# Swapping residues in a minibinder against an Actibacterium HPt domain protein

The target is an HPt (histidine-containing phosphotransfer) domain-containing protein from Actibacterium.

Target sequence: MIDWNRIKELQGEVGTEAFAEVVELFLEEVEEGIGRLPRASSTASLQEELHFLKGSALNLGFRQFAQLCHEEEQAAATRGPAAVDRVALTDCYQRSKETFSARLARLGAAA

Starting binder: SLEELFDRVESALFIMMIRQLRAEIAEAGGDEERIEREIRRAEEFFDRPFRRLLRRMARRLREEQ

Structure prediction before any mutation:
């Protein structure tokens, strides 16, 4: 579900304080992007949003969510916007965020 | 300082953008239309969280008044 090696690499590169801020920025952007999916005005707009969500997920190490974003991007491209399962995307994100947050809390407690 | 923290965050966003762009260009195989599309996507990948960062900074600066 989560690529913890990816997360450790990013934290080491930018420092603990900047890492926390970057994570908040991207989680907020992803949540806003998920909220935009029902309002996408065209197949192209939907594909662009899913592409952004995939890139954000990969950078945060949300491996399952990134894979789902990729699959849903392909579904939109081949079968149209109605093929995109917005509920599955939201559910996968939420589980990923919960796992991520719980482990960060344990890691941060050592400080 | 606040400025030093935001500078490091900006640098992190740039690094993440470049990593994303590098991966996509490797996939493009010299396709110019795809390369231009990935450049636009990389700009957006940086810009969206960066605007959010700027809004946070602006809020904190107003609070210093």
């Amino acid at each position: 579900m989560i690529d913890w090696n990816r997360i450790k690499e990013l934290q080491g590169e930018v420092g603990t304080e900047a890492f926390a801020e970057v994570v908040e920025l991207f989680l907020e952007e992803v949540e806003e992007g998920i909220g935009r999916l029902p309002r996408a005005s065209s197949t192209a707009s939907l594909q662009e949003e899913l592409h952004f969500l995939k890139g954000s997920a990969l950078n945060l190490g949300f491996r399952q969510f990134a894979q789902l974003c990729h699959e849903e991007e392909q579904a939109a491209a081949t079968r149209g916007p109605a093929a995109v399962d917005r509920v599955a995307l939201t559910d996968c994100y939420q589980r990923s965020k919960e796992t991520f947050s719980a482990r960060l809390a344990r890691l941060g407690a050592a400080a | 300082s606040l400025e030093e923290l935001f500078d490091r965050v900006e640098s992190a966003l740039f690094i993440m953008m470049i990593r994303q762009l590098r991966a996509e260009i490797a996939e493009a195989g010299g396709d110019e239309e795809r390369i231009e599309r990935e450049i636009r996507r990389a700009e957006e990948f940086f810009d969206r969280p960066f605007r959010r960062l700027l809004r946070r900074m602006a809020r904190r600066l107003r609070e210093e008044q």

All structures and effects on binding are computed, reflecting a structure prediction model's judgment of the interface rather than measurements.

## R8A+E44I+F45L

Binder R8 grazes target V14 and A18, E44 sits near the like-charged target E48, and F45 packs against target F26, F52, G55, S56 and N59. The variant ranks far below the start, with no reliable pose. Losing the ring's broad contact may matter in this background, but the swaps cannot be separated.

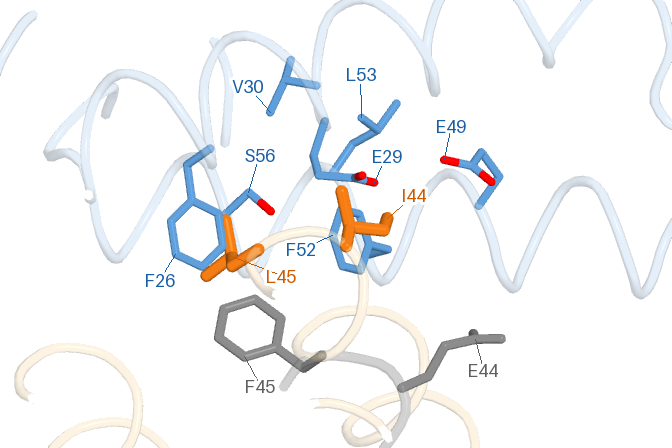
F45L and E44I overlaid on the earlier pose near target F26 and F52, with old side chains gray, new ones orange and target residues blue. Each close-up shows one of several predicted models, with close polar atoms joined by dashes; the discussion ignores those that don't recur across predictions.

## V9T+R41F

On the binder's first helix, V9 rests against target A18, E21 and V22. On the second, R41 touches target H51 and salt-bridges E48. Predicted affinity decreases sharply, and without a trustworthy pose, neither swap can be singled out.

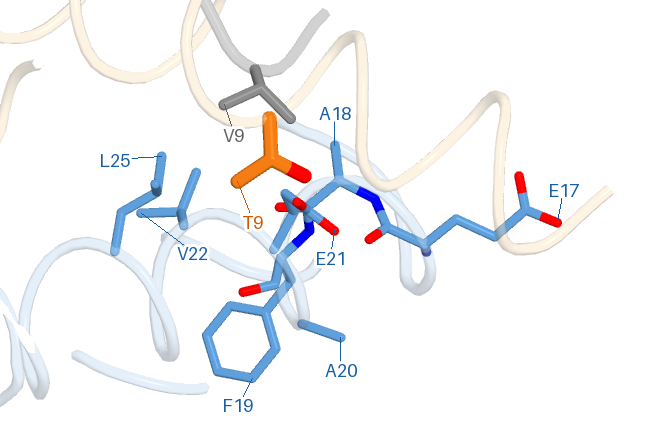
V9T overlaid on the earlier pose beside target A18, E21 and V22.

## V9T+F46Y

The same valine swap now accompanies a change at binder F46, which has no stable target contact. This variant ranks far lower and finds no convincing placement. Both swaps add a hydroxyl to a nonpolar site, but whether either causes the drop is unclear.

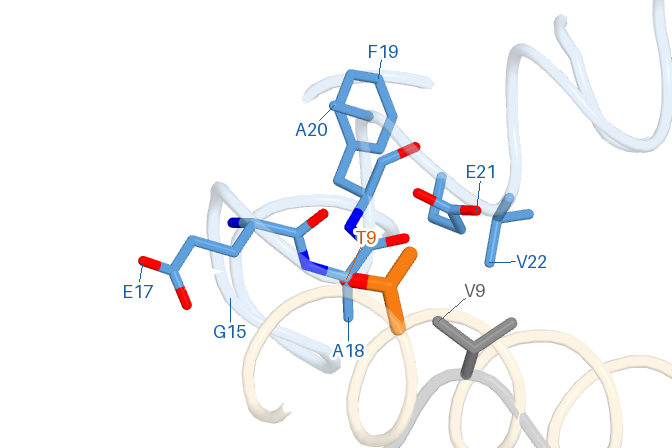
V9T superimposed on the earlier pose near target E17, A18, E21 and V22.

## F45W+R56Y+R60Q

Binder F45 lies against the patch around target F26 and F52. Binder R56 salt-bridges target E21, E24 and E28, and R60 also pairs with E21. There is a large decrease in predicted affinity, and the pose is uncertain. Removing two positive charges opposite an acidic stretch plausibly hurts, and tryptophan may be too bulky.

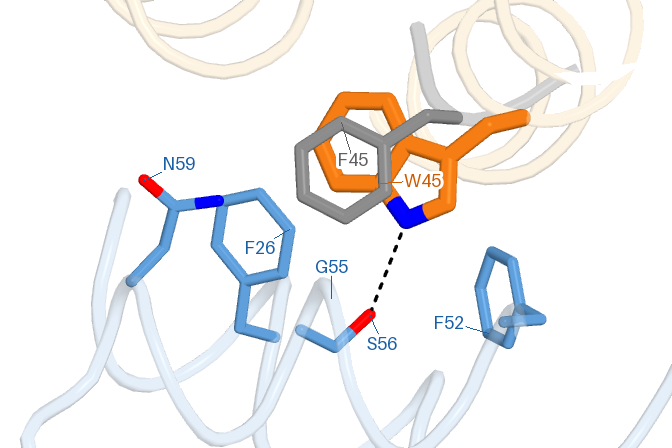
F45W among target F26, F52, G55, S56 and N59.

## I15V+L53D

Binder I15 only brushes target E13, while binder L53 packs against target L25. The pair ranks much lower, with no dependable binding mode. Aspartate is the likelier culprit, since it replaces a hydrophobic contact with negative charge near an already acidic surface.

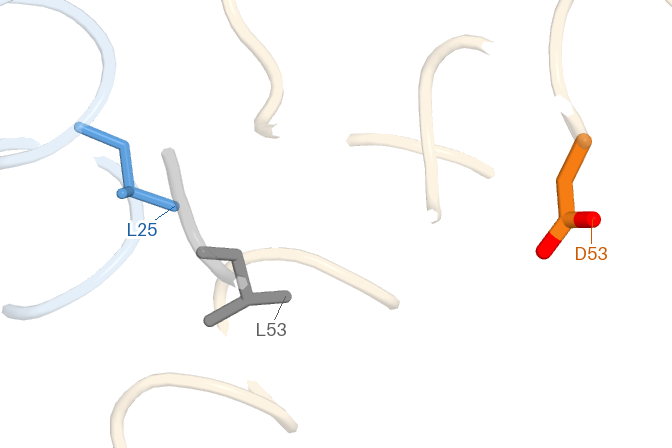
L53D overlaid on the earlier pose next to target L25.

## R19K+R48N

Binder R19 pairs with target E13 near the like-charged R6. Binder R48 bridges target E29 and E49 and leans on F52. Predicted affinity decreases steeply, and no clear complex emerges. Lysine keeps its position's charge, so suspicion falls mainly on the short, neutral asparagine.

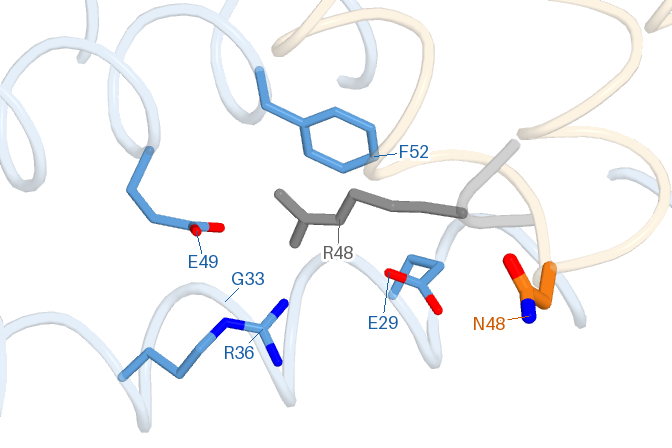
R48N superimposed on the earlier pose near target E29, R36, E49 and F52.

## I15M+R41F

These swaps replace binder I15, at the fringe of target E13, and binder R41, the partner of target E48 and H51. The variant ranks higher and becomes the best design so far.

F41 packs against target H51 and F52, while M15 just reaches target V14. Elsewhere, binder E38 gains contact with target H51, and binder F45 loses target N59. An aromatic ring beside two target rings may outweigh the lost salt bridge, though neither swap is tested alone.

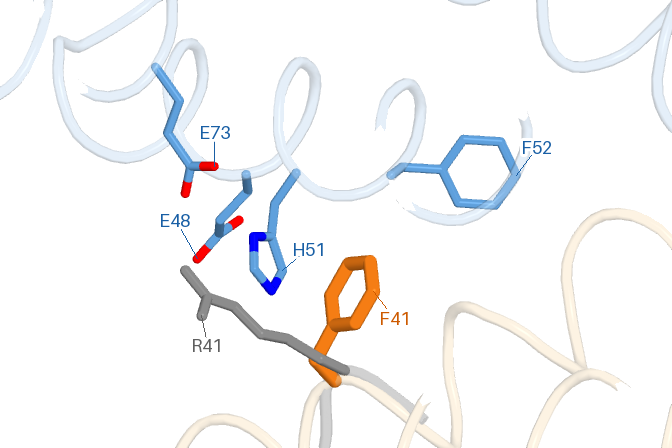
R41F beside target E48, H51, F52 and E73.

## V9T+F45L+D47G

With I15M+R41F carried forward, binder V9 still touches target A18, E21 and V22, and binder F45 covers target F26, F52, G55 and S56. Binder D47 has no lasting target contact. The result ranks far lower and lacks a credible pose. Glycine may weaken the second helix, although the other swaps could contribute.

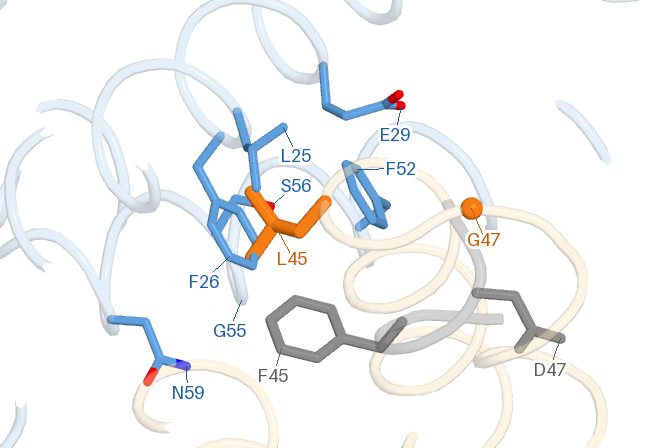
F45L and D47G overlaid on the earlier pose near target F26, F52 and G55.

## E44I+P49L

Binder E44 skims target F52, and binder P49 sits against target F26. Predicted affinity is essentially unchanged, so the variant is not kept. I44 now packs against target F52, and L49 spans target L25, F26 and E29. Losses elsewhere, including binder F45's contact with target F26, may offset these gains.

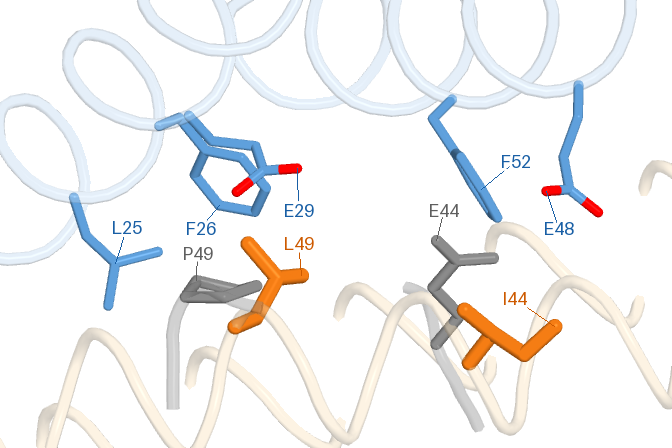
P49L and E44I with target L25, F26, E29 and F52.

## L5A+E38Q

Binder L5 lies against target E17 and A18, and binder E38 hydrogen-bonds to target H51. The variant ranks far lower, with its placement unresolved. Alanine probably gives up packing at the start of the first helix, and neutral glutamine may be a poorer partner for histidine.

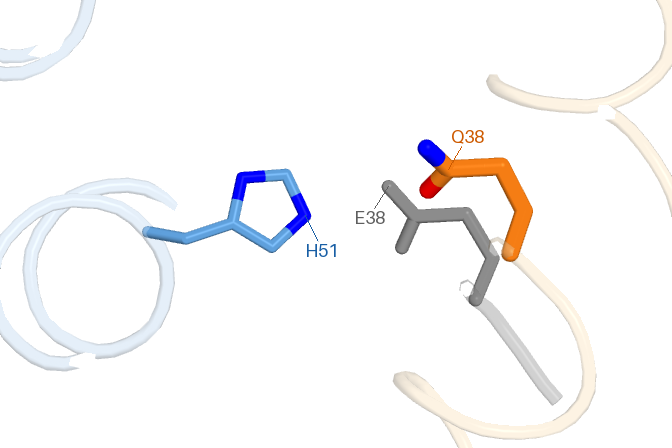
E38Q next to target H51.

## R8M+E24Y

Binder R8 lightly touches target V14 and A18, while binder E24 salt-bridges target K54. Swapping both brings a large decrease in predicted affinity and no reliable pose. Tyrosine cannot keep that salt bridge, but this alone is a weak explanation for such a drop.

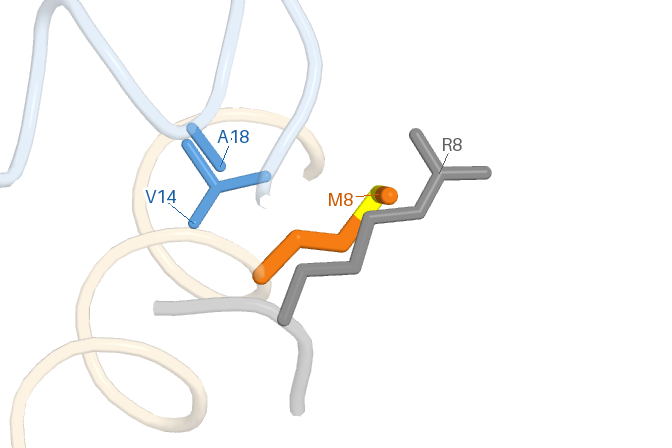
R8M overlaid on the earlier pose near target V14 and A18.

## F41H+P49L+R60A

Binder F41 contacts target H51 and F52, P49 contacts target F26, and R60 pairs with target E21. This combination ranks lower. H41 keeps both neighbors and L49 adds target E29, but A60 makes no steady contact. The missing salt bridge and the more polar ring at 41 are both plausible costs.

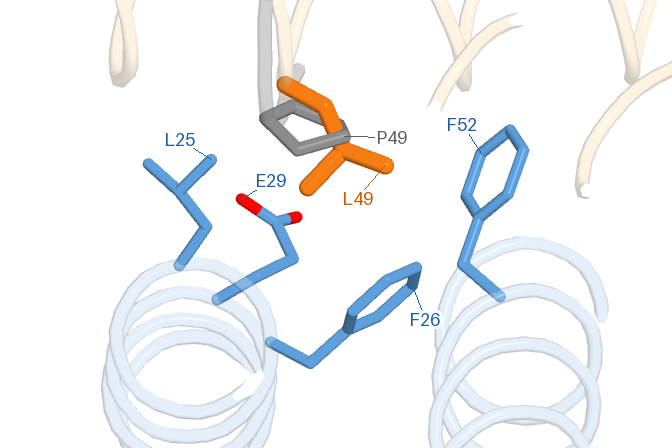
P49L near target L25, F26, E29 and F52.

## F45L+P49L+L61V

Binder F45 and P49 share target F26, with F45 also covering target F52, G55 and S56. Binder L61 has no regular target partner. Predicted affinity increases, making this the best design so far.

L45 meets target E29, F52 and G55, L49 covers target L25, F26 and E29, and V61 stays off the interface. Binder M17 also gains target F26. The two leucines, a helical turn apart, may fill this patch well together, which would fit F45L faring poorly while P49 remains. A contribution from L61V cannot be excluded.

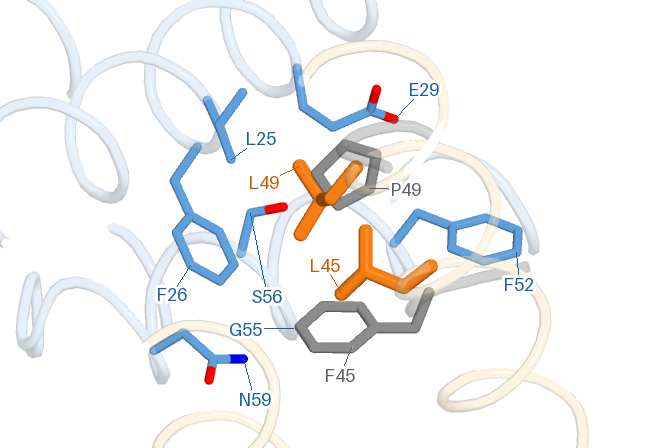
F45L and P49L against target L25, F26, E29, F52 and G55.

## F41V+E44R+L53I

In the updated binder, F41 touches target E48, H51 and F52, E44 touches target F52, and L53 touches target L25. The variant ranks far lower. R44 gains a salt bridge to target E48 and I53 keeps target L25, but V41 reaches only target H51, and binder L45 loses target F52. Thinner packing around that ring probably costs more than the new charge pair returns.

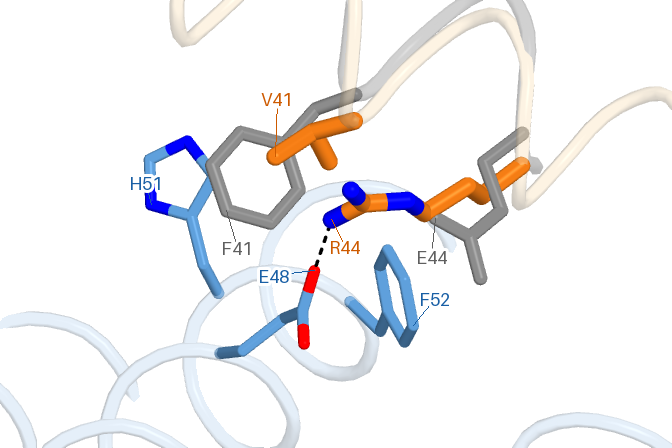
F41V and E44R beside target E48, H51 and F52.

## V9T+A58R

Binder V9 packs against target A18, E21 and V22, whereas binder A58 has no persistent target contact. The variant ranks higher and takes over as the best design so far.

T9 retains only target E21, and R58 finds no steady partner, so the contacts do not explain the gain. Extra positive charge might suit the acidic target at a distance. Since V9T also appears in three much poorer variants, its effect seems to depend on the surrounding sequence.

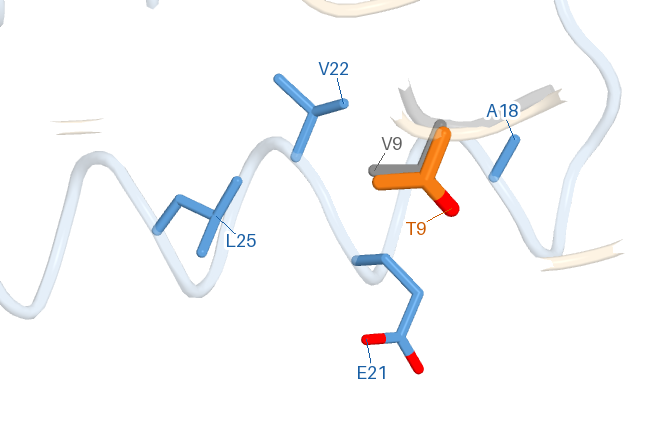
V9T near target A18, E21, V22 and L25.

## R48G+R52N

Binder R48 salt-bridges target E29 and E49, and binder R52 bridges target E28, E29 and E32. Predicted affinity decreases greatly. G48 hardly reaches target E29, and N52 offers it only a hydrogen bond. Losing this charged network is the likely cause, perhaps compounded by glycine loosening the helix.

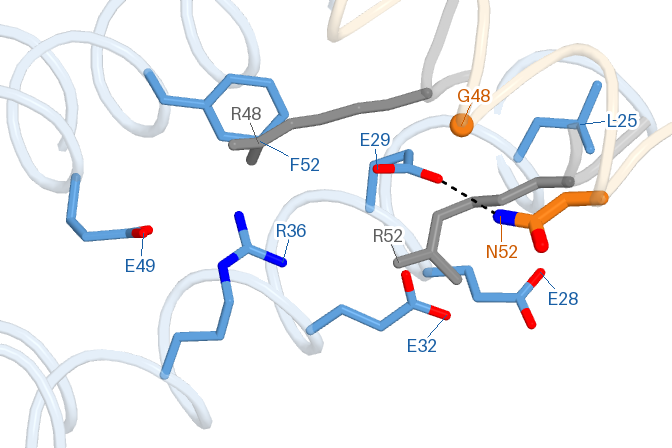
R52N and R48G facing target E28, E29, E32 and E49.

## The final design and what the target wants

The best design overall carries V9T+I15M+R41F+F45L+P49L+A58R+L61V. It ranks far higher than the start and has a confidently predicted interface.

Final binder: SLEELFDRTESALFMMMIRQLRAEIAEAGGDEERIEREIRFAEELFDRLFRRLLRRMRRRVREEQ

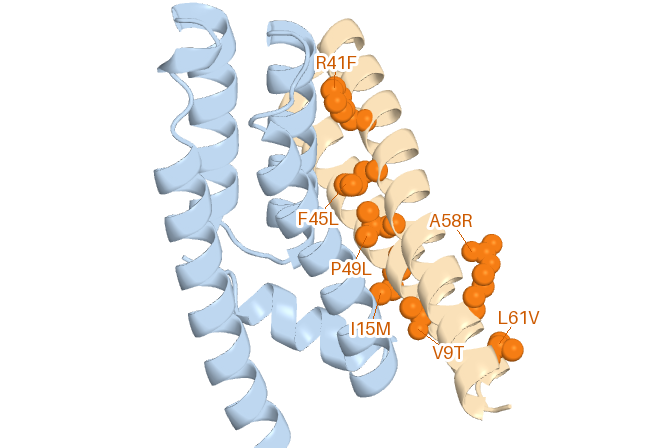
The final complex, with the target pale blue, the binder pale orange and side chains that differ from the start as orange spheres.

The predictions favor a hydrophobic stripe along the binder's second helix: phenylalanine at 41 against target H51 and F52, and leucines at 45, 49 and 53 across target F52, F26 and L25. The first helix adds nonpolar packing from L13, M16 and M17 around target V22 and F26.

They also favor arginines opposite the target's glutamates. Binder R48 and R52 converge on target E29, R56 and R60 pair with target E21, and R19 pairs with target E13.

The changes to avoid, judging from the predictions, are neutralizing those arginines, putting a small or polar residue at 41, placing an acid at 53 and introducing glycine into the second helix. Leucine at 45 is favored only in designs that also have leucine at 49. Because every variant combines swaps, these preferences are firmer for the combinations than for any single residue.